Designing an antibody against a Flavobacteriales DUF5348 domain-containing protein

Target sequence: MAELKFKEGDKVVMHSCYEAELEEYKGKIWICIEDSFTAKWGEECVFLEGFSGCFDCKYLTLVKL

Starting antibody Fv, heavy chain (HC) and light chain (LC), each numbered sequentially: VH: QVQLQQPGSELVRPGASVKLSCKASGYTFYWSDVHWVKQRPGQGLEWIGNIFPAYSIINYNEKFKRKATLTVDTSSNTAYMELSSLTSEDSAVYFCTVFAREYWGQGTSVTVSS VL: DVVMTQTPLSLPVSLGDQASISCRSSQSYLNFNGEDLVHWYLQKPGQSPKLLIYKVSNLDSGVPDRFSGSGSGTDFTLKISRVEAEDLGVYFCSQDFGSDITFGGGTKLEIK

Predicted complex (target, then binder):
Amino acid sequence: MAELKFKEGDKVVMHSCYEAELEEYKGKIWICIEDSFTAKWGEECVFLEGFSGCFDCKYLTLVKL
Amino acid sequence: QVQLQQPGSELVRPGASVKLSCKASGYTFYWSDVHWVKQRPGQGLEWIGNIFPAYSIINYNEKFKRKATLTVDTSSNTAYMELSSLTSEDSAVYFCTVFAREYWGQGTSVTVSS
Amino acid sequence: DVVMTQTPLSLPVSLGDQASISCRSSQSYLNFNGEDLVHWYLQKPGQSPKLLIYKVSNLDSGVPDRFSGSGSGTDFTLKISRVEAEDLGVYFCSQDFGSDITFGGGTKLEIK
């Protein structure tokens, strides 16, 4: 449970969740403002610039160039 | 204008496979999850799964994991669902839908007939 | 596995009546913002489902304000204040996380 899925500065896009399909969020590239972490409920989460609260990393994927 | 184009019908034999298409236009296909939904005649709706076209990230309803295979072709903005080992239970209308189920294709009626 | 139970299965009405349709989920699911992800659809014969209400109580664009949604936790309700002929069809609720979606069994709204 110690391996970080995302690191500060990573660019990610949402997928496979209700929010990912909303007009505000679909196709939006987010920036991780800190390294991801394991929340107390066991899921890996990360904070995104401009998003209130943490976001479950399983619904994020790195933008590949 | 968001549009999802599906063929109207498919007639197939039991034990065969069929590959259904959902051609998207009017939005950025690459970044938008596509969902597939089954409806048997006179019955309710069942979610089959979704695919995120960027990197082909897929989630299946456990009930359909051995029945359906989701793929995309990002060069043609088309999502596909292949249904395998067809039986009469697979006779249904199959919809594709996007944008939190705001937009739906017209559905493809699949008839499995001997 | 989530189960969405709709009642009634058939709802005969006269035009102008109020209609009320119940949807009960087997589990309470909230998104990251603490919101219930329960939605309502109308399907008319030969057509695709049409989204009416998203996230319990928000009317989709172009949906008349005679439609309303309410509820929380596991119990959700769709109401039509004055049924019109265009409202007839089958209503479905859903609980929708984007990667796991469950639909209710449907309620047929029909003229008695």

All structures and binding effects described here are predicted by computer rather than measured in a laboratory.

What does the replacement HC I57V, in CDR-H2, do to the starting design?

Prediction: It is tolerated, with no real change. The shorter valine still touches target His15 but loses Thr61, a contact that seems dispensable. The starting design stays.

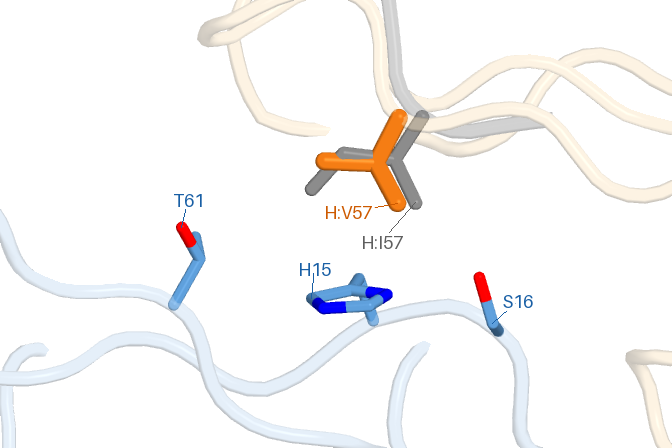
HC I57V beside target His15, Ser16 and Thr61, with the old side chain gray, the new one orange and target residues blue. In every panel, a dashed line is a polar contact in that particular model; the discussion ignores those that don't recur across predictions.

What about HC I57L?

Prediction: By the model, binding is about as likely as before. Leucine rests against target His15 and Thr61 as isoleucine does, suggesting that this spot accepts several aliphatic shapes. HC Ile57 stays.

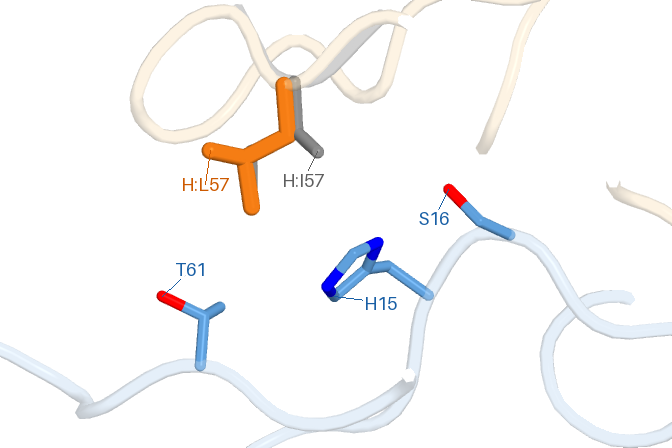
HC I57L with target His15, Ser16 and Thr61.

How does HC D33K, in CDR-H1, fare?

Prediction: It is damaging and is dropped. HC Asp33 hydrogen-bonds to the backbone of target Ser16 but sits near the like charge of Glu21. Reversing the charge might seem helpful, yet the model finds no reliable binding arrangement. Lysine may be too long, or its charge unwelcome beside HC Arg101, which already pairs with target Glu21.

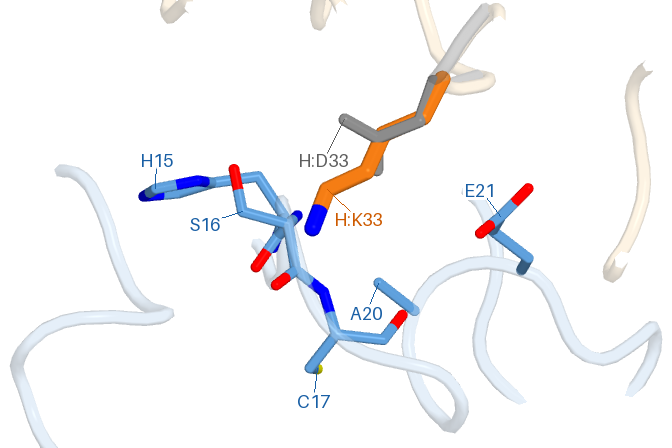
HC D33K, overlaid on the earlier design's pose, near target Ser16, Cys17 and Glu21.

What happens when HC Y55R joins LC K55Y, G98L and S99N?

Prediction: This candidate is less likely to bind, by the model, and is set aside. It cannot be placed with confidence, so only the old contacts are known. HC Tyr55 lies against target Thr61 and Lys64, LC Lys55 touches target Tyr18, and LC Ser99 hydrogen-bonds to target Ser16. LC Gly98 skims the same loop, where leucine may lack room. No single replacement can be blamed.

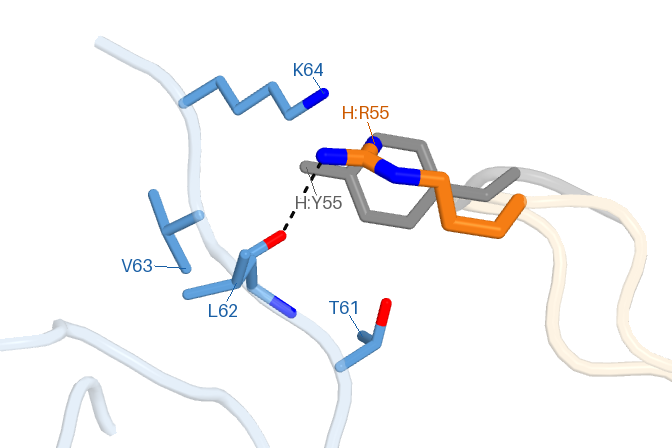
HC Y55R with target Thr61, Leu62, Val63 and Lys64.

How do HC Y55S and F99Y fare with LC D96F and F97L?

Prediction: The set is damaging and is discarded, with no dependable complex to inspect. Serine removes the ring that meets target Thr61 and Lys64, while the other replacements alter residues beside target Lys26 and Tyr18. Any of them could be responsible.

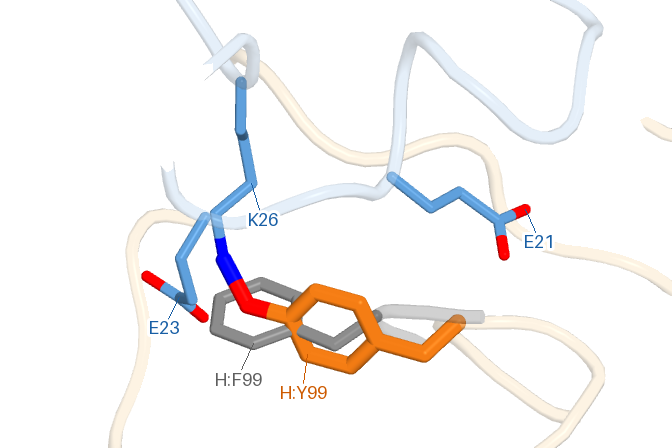
HC F99Y near target Glu21, Glu23 and Lys26.

What follows from LC N31R, in CDR-L1?

Prediction: It is tolerated without gain. Asparagine hydrogen-bonds to target Glu19, whereas arginine leans on and hydrogen-bonds to target Tyr59, forming no salt bridge with Glu19. The exchange appears even, and LC Asn31 stays.

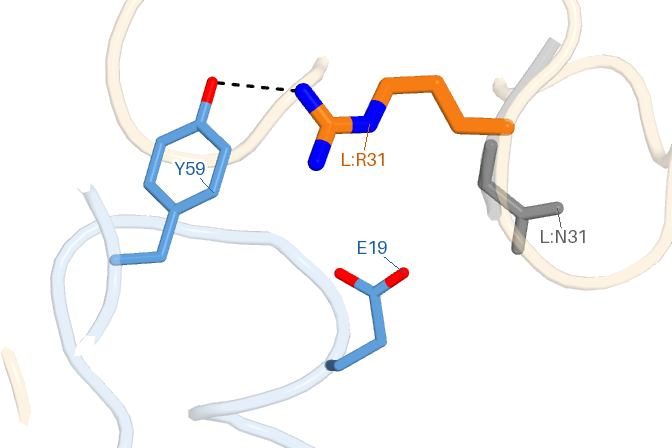
LC N31R with target Glu19 and Tyr59.

What do LC Y54L and F97W do together?

Prediction: Binding becomes less likely, by the model, and neither is kept. Framework residue LC Tyr54 grazes target Tyr18, and LC Phe97 bonds to that tyrosine backbone to backbone. Changing these side chains might disturb its surroundings, but without a trustworthy modelled complex the cause stays open.

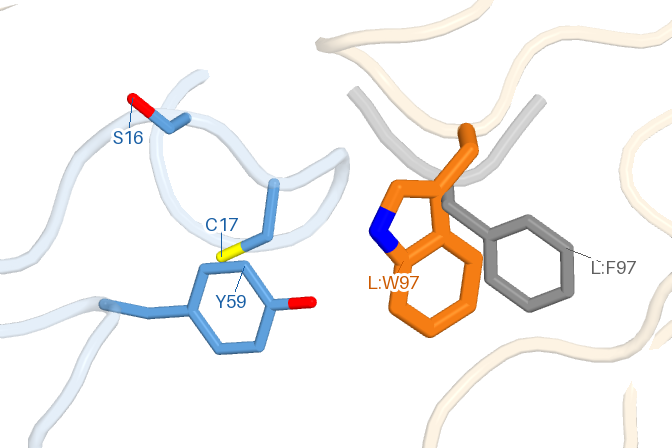
LC F97W near target Ser16, Cys17 and Tyr59.

What is the effect of HC D33Q?

Prediction: It is strongly advantageous and gives the best design so far. Glutamine keeps the hydrogen bond to the backbone of target Ser16 and adds one to Glu21, where aspartate offered a like charge. HC His35 and Ala100 also close in on target Glu21, although LC Phe97 and Ser99 give up hydrogen bonds. Since lysine fares poorly here, the likely preference is for a neutral polar side chain that relieves the repulsion.

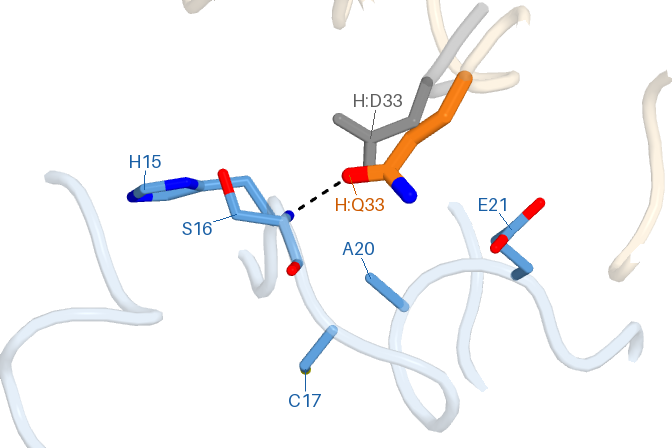
HC D33Q with target His15, Ser16, Cys17 and Glu21.

With HC Gln33 in place, how do HC Y55D and I57A fare alongside LC N33L and Y54E?

Prediction: They are damaging together and are left behind. HC Asp55 hydrogen-bonds to target Thr61 and LC Glu54 to target Tyr18. However, the bond to the backbone of target Lys64 disappears, HC Ala57 hardly reaches target His15, and LC Leu33 makes no lasting contact. Lost hydrophobic contact may outweigh the new polar bonds.

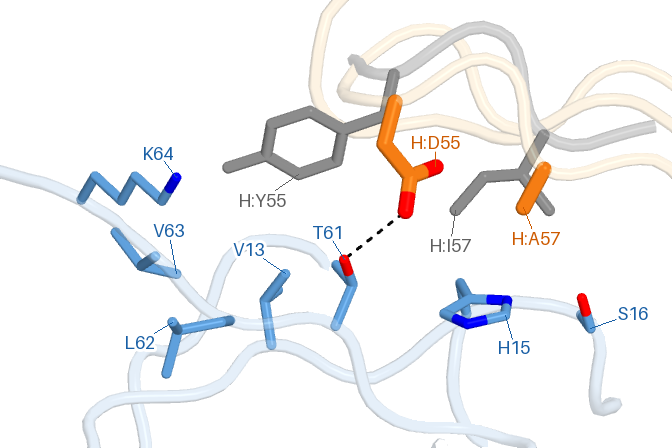
HC Y55D and I57A near target His15, Thr61 and Lys64.

What about HC F99N, in CDR-H3, with LC F32Y, in CDR-L1?

Prediction: The pair is more likely to bind, by the model, and both enter the best design so far. HC Asn99 hydrogen-bonds to target Lys26, which phenylalanine only rested against. LC Tyr32 shifts from target Phe55, Asp56 and Tyr59 to Glu19 and Phe51, and hydrogen-bonds to Tyr25. Both add polar groups that find partners, a plausible reason for the gain, though their shares cannot be separated.

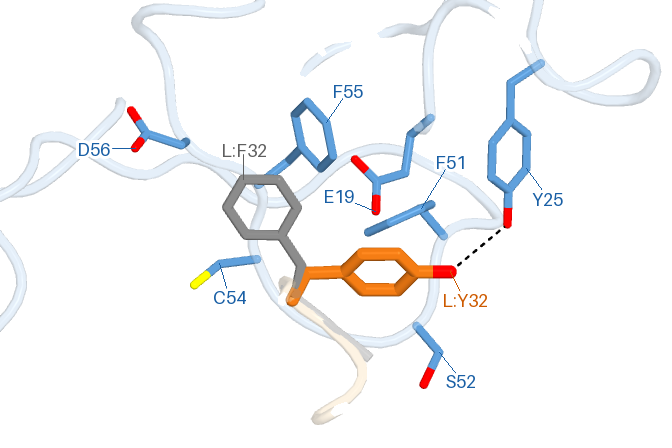
LC F32Y with target Glu19, Tyr25, Phe51 and Phe55.

What results from HC Y55F and R101I combined with LC Y32W and L37G?

Prediction: The combination is severely damaging and is dropped. LC Trp32 spreads over more of the target, including Phe55 and Tyr59, but hydrogen bonds to target Tyr25 and Lys64 vanish. HC Ile101 cannot make arginine's salt bridge to target Glu21, HC Gln33 loses its bond to that glutamate, and LC Gly37 abandons target Tyr18. A broader aromatic contact apparently cannot repay these losses.

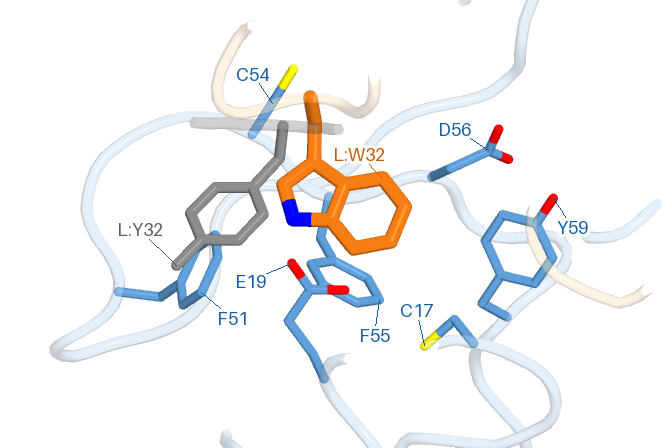
LC Y32W with target Glu19, Phe51, Phe55 and Tyr59.

How does LC D100H, in CDR-L3, compare with the best design so far?

Prediction: It is tolerated and changes little, probably because neither side chain stays in touch with the target. LC Asp100 remains.

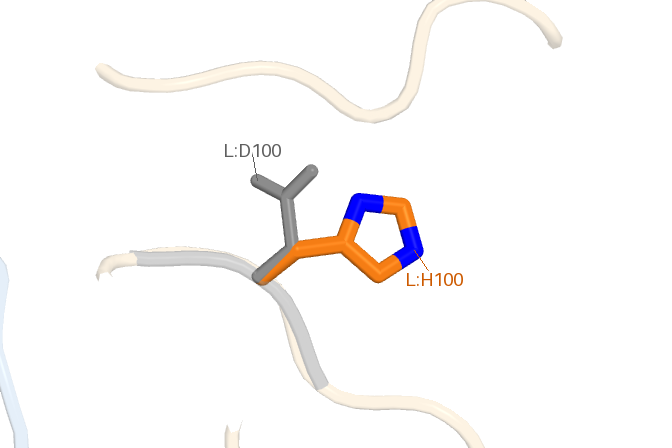
LC D100H, with no target residue near enough to show.

What happens with HC A100P and LC G98Y?

Prediction: This candidate is far less likely to bind, by the model, and is discarded. Proline has no backbone NH to donate, and alanine's backbone hydrogen bond to target Glu21 disappears along with its contact with Tyr18. LC Tyr98 reaches target Tyr59, but LC Asn31 loses its bond to target Glu19. Either replacement may distort a closely fitted loop.

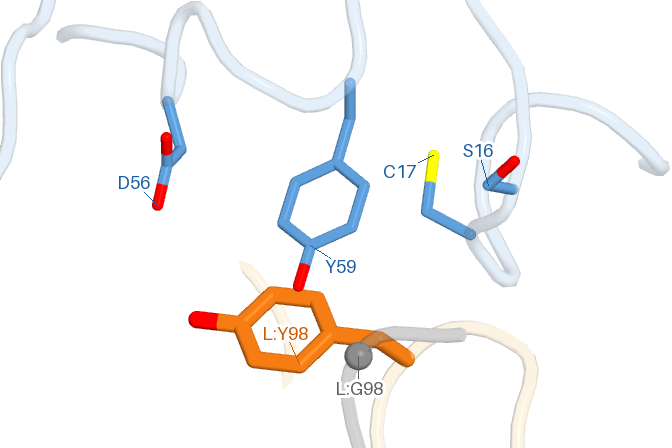
LC G98Y near target Ser16, Cys17, Asp56 and Tyr59.

What does HC I58T, in CDR-H2, do?

Prediction: It is tolerated, with no appreciable effect, and is not carried forward from this candidate. Neither residue makes a persistent target contact.

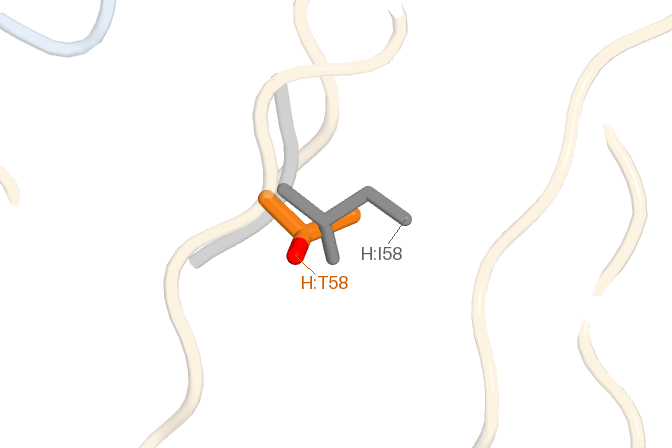
HC I58T, with no target residue within drawing range.

What if HC I58T comes with HC P53A, LC D36N and LC S99T?

Prediction: The set is advantageous, and all four are kept. Only LC Thr99 engages the target, hydrogen-bonding to the backbone of Ser16 where serine had come to merely touch it. HC Gln33 gains contact with target His15 but loses its bonds to Cys17 and Glu21. The threonine bond may help, as may indirect effects of the other replacements, but the contacts do not settle the cause.

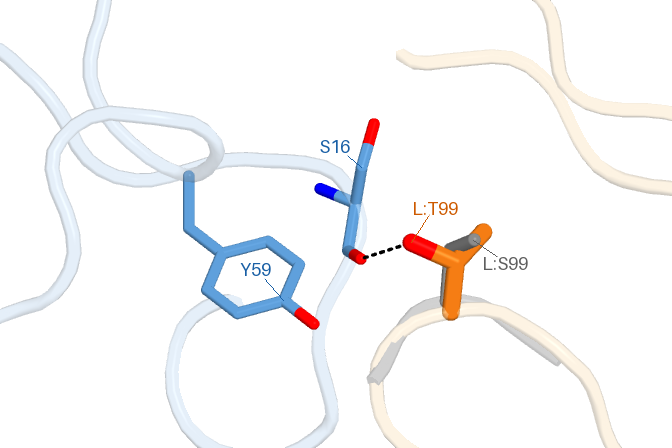
LC S99T with target Ser16 and Tyr59.

This candidate is the best overall, and by the model it is far more likely to bind than the starting design. It carries HC D33Q, P53A, I58T and F99N, with LC F32Y, D36N and S99T.

Final sequences: VH: QVQLQQPGSELVRPGASVKLSCKASGYTFYWSQVHWVKQRPGQGLEWIGNIFAAYSITNYNEKFKRKATLTVDTSSNTAYMELSSLTSEDSAVYFCTVNAREYWGQGTSVTVSS VL: DVVMTQTPLSLPVSLGDQASISCRSSQSYLNYNGENLVHWYLQKPGQSPKLLIYKVSNLDSGVPDRFSGSGSGTDFTLKISRVEAEDLGVYFCSQDFGTDITFGGGTKLEIK

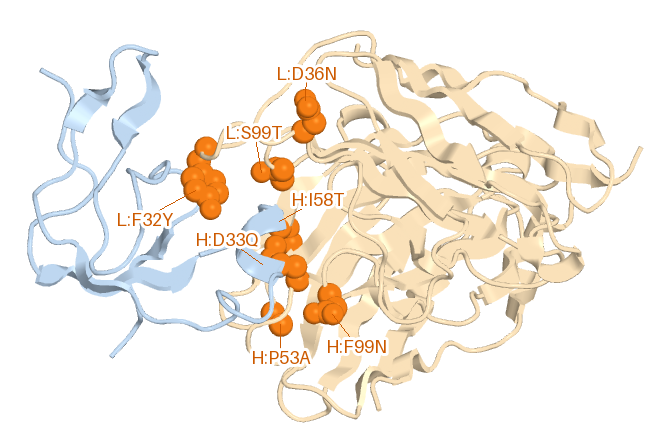
The whole final complex, with the target pale blue, the antibody pale orange and side chains that differ from the start as orange spheres.

What does this target want from a binder?

The predictions favor an interface centered on the target stretch from His15 to Glu21. Target Glu21 is best served by a salt bridge from HC Arg101 and hydrogen bonds from HC His35 and the backbone of HC Ala100. Beside it, neutral glutamine at HC 33 is the clearest single gain, preferred over both aspartate and lysine. Target Ser16 takes small polar partners, HC Asn59 and LC Thr99, while target Tyr18 is cradled by LC Leu37, His39 and Lys55.

Further out, the favored design sets aromatic HC Trp31, Phe52 and Tyr55 along target Val13, His15 and Thr61, with valine, leucine or isoleucine acceptable at HC 57. LC Tyr32 covers target Glu19, Phe51 and Phe55. It is favored jointly with HC Asn99, although their hydrogen bonds to target Tyr25 and Lys26 do not persist in the final model.

The predictions argue against either tested charge at HC 33. Less firmly, because these replacements come only in groups, they disfavor proline at HC 100, bulk at LC 98, and giving up HC Tyr55, HC Arg101 or LC Leu37.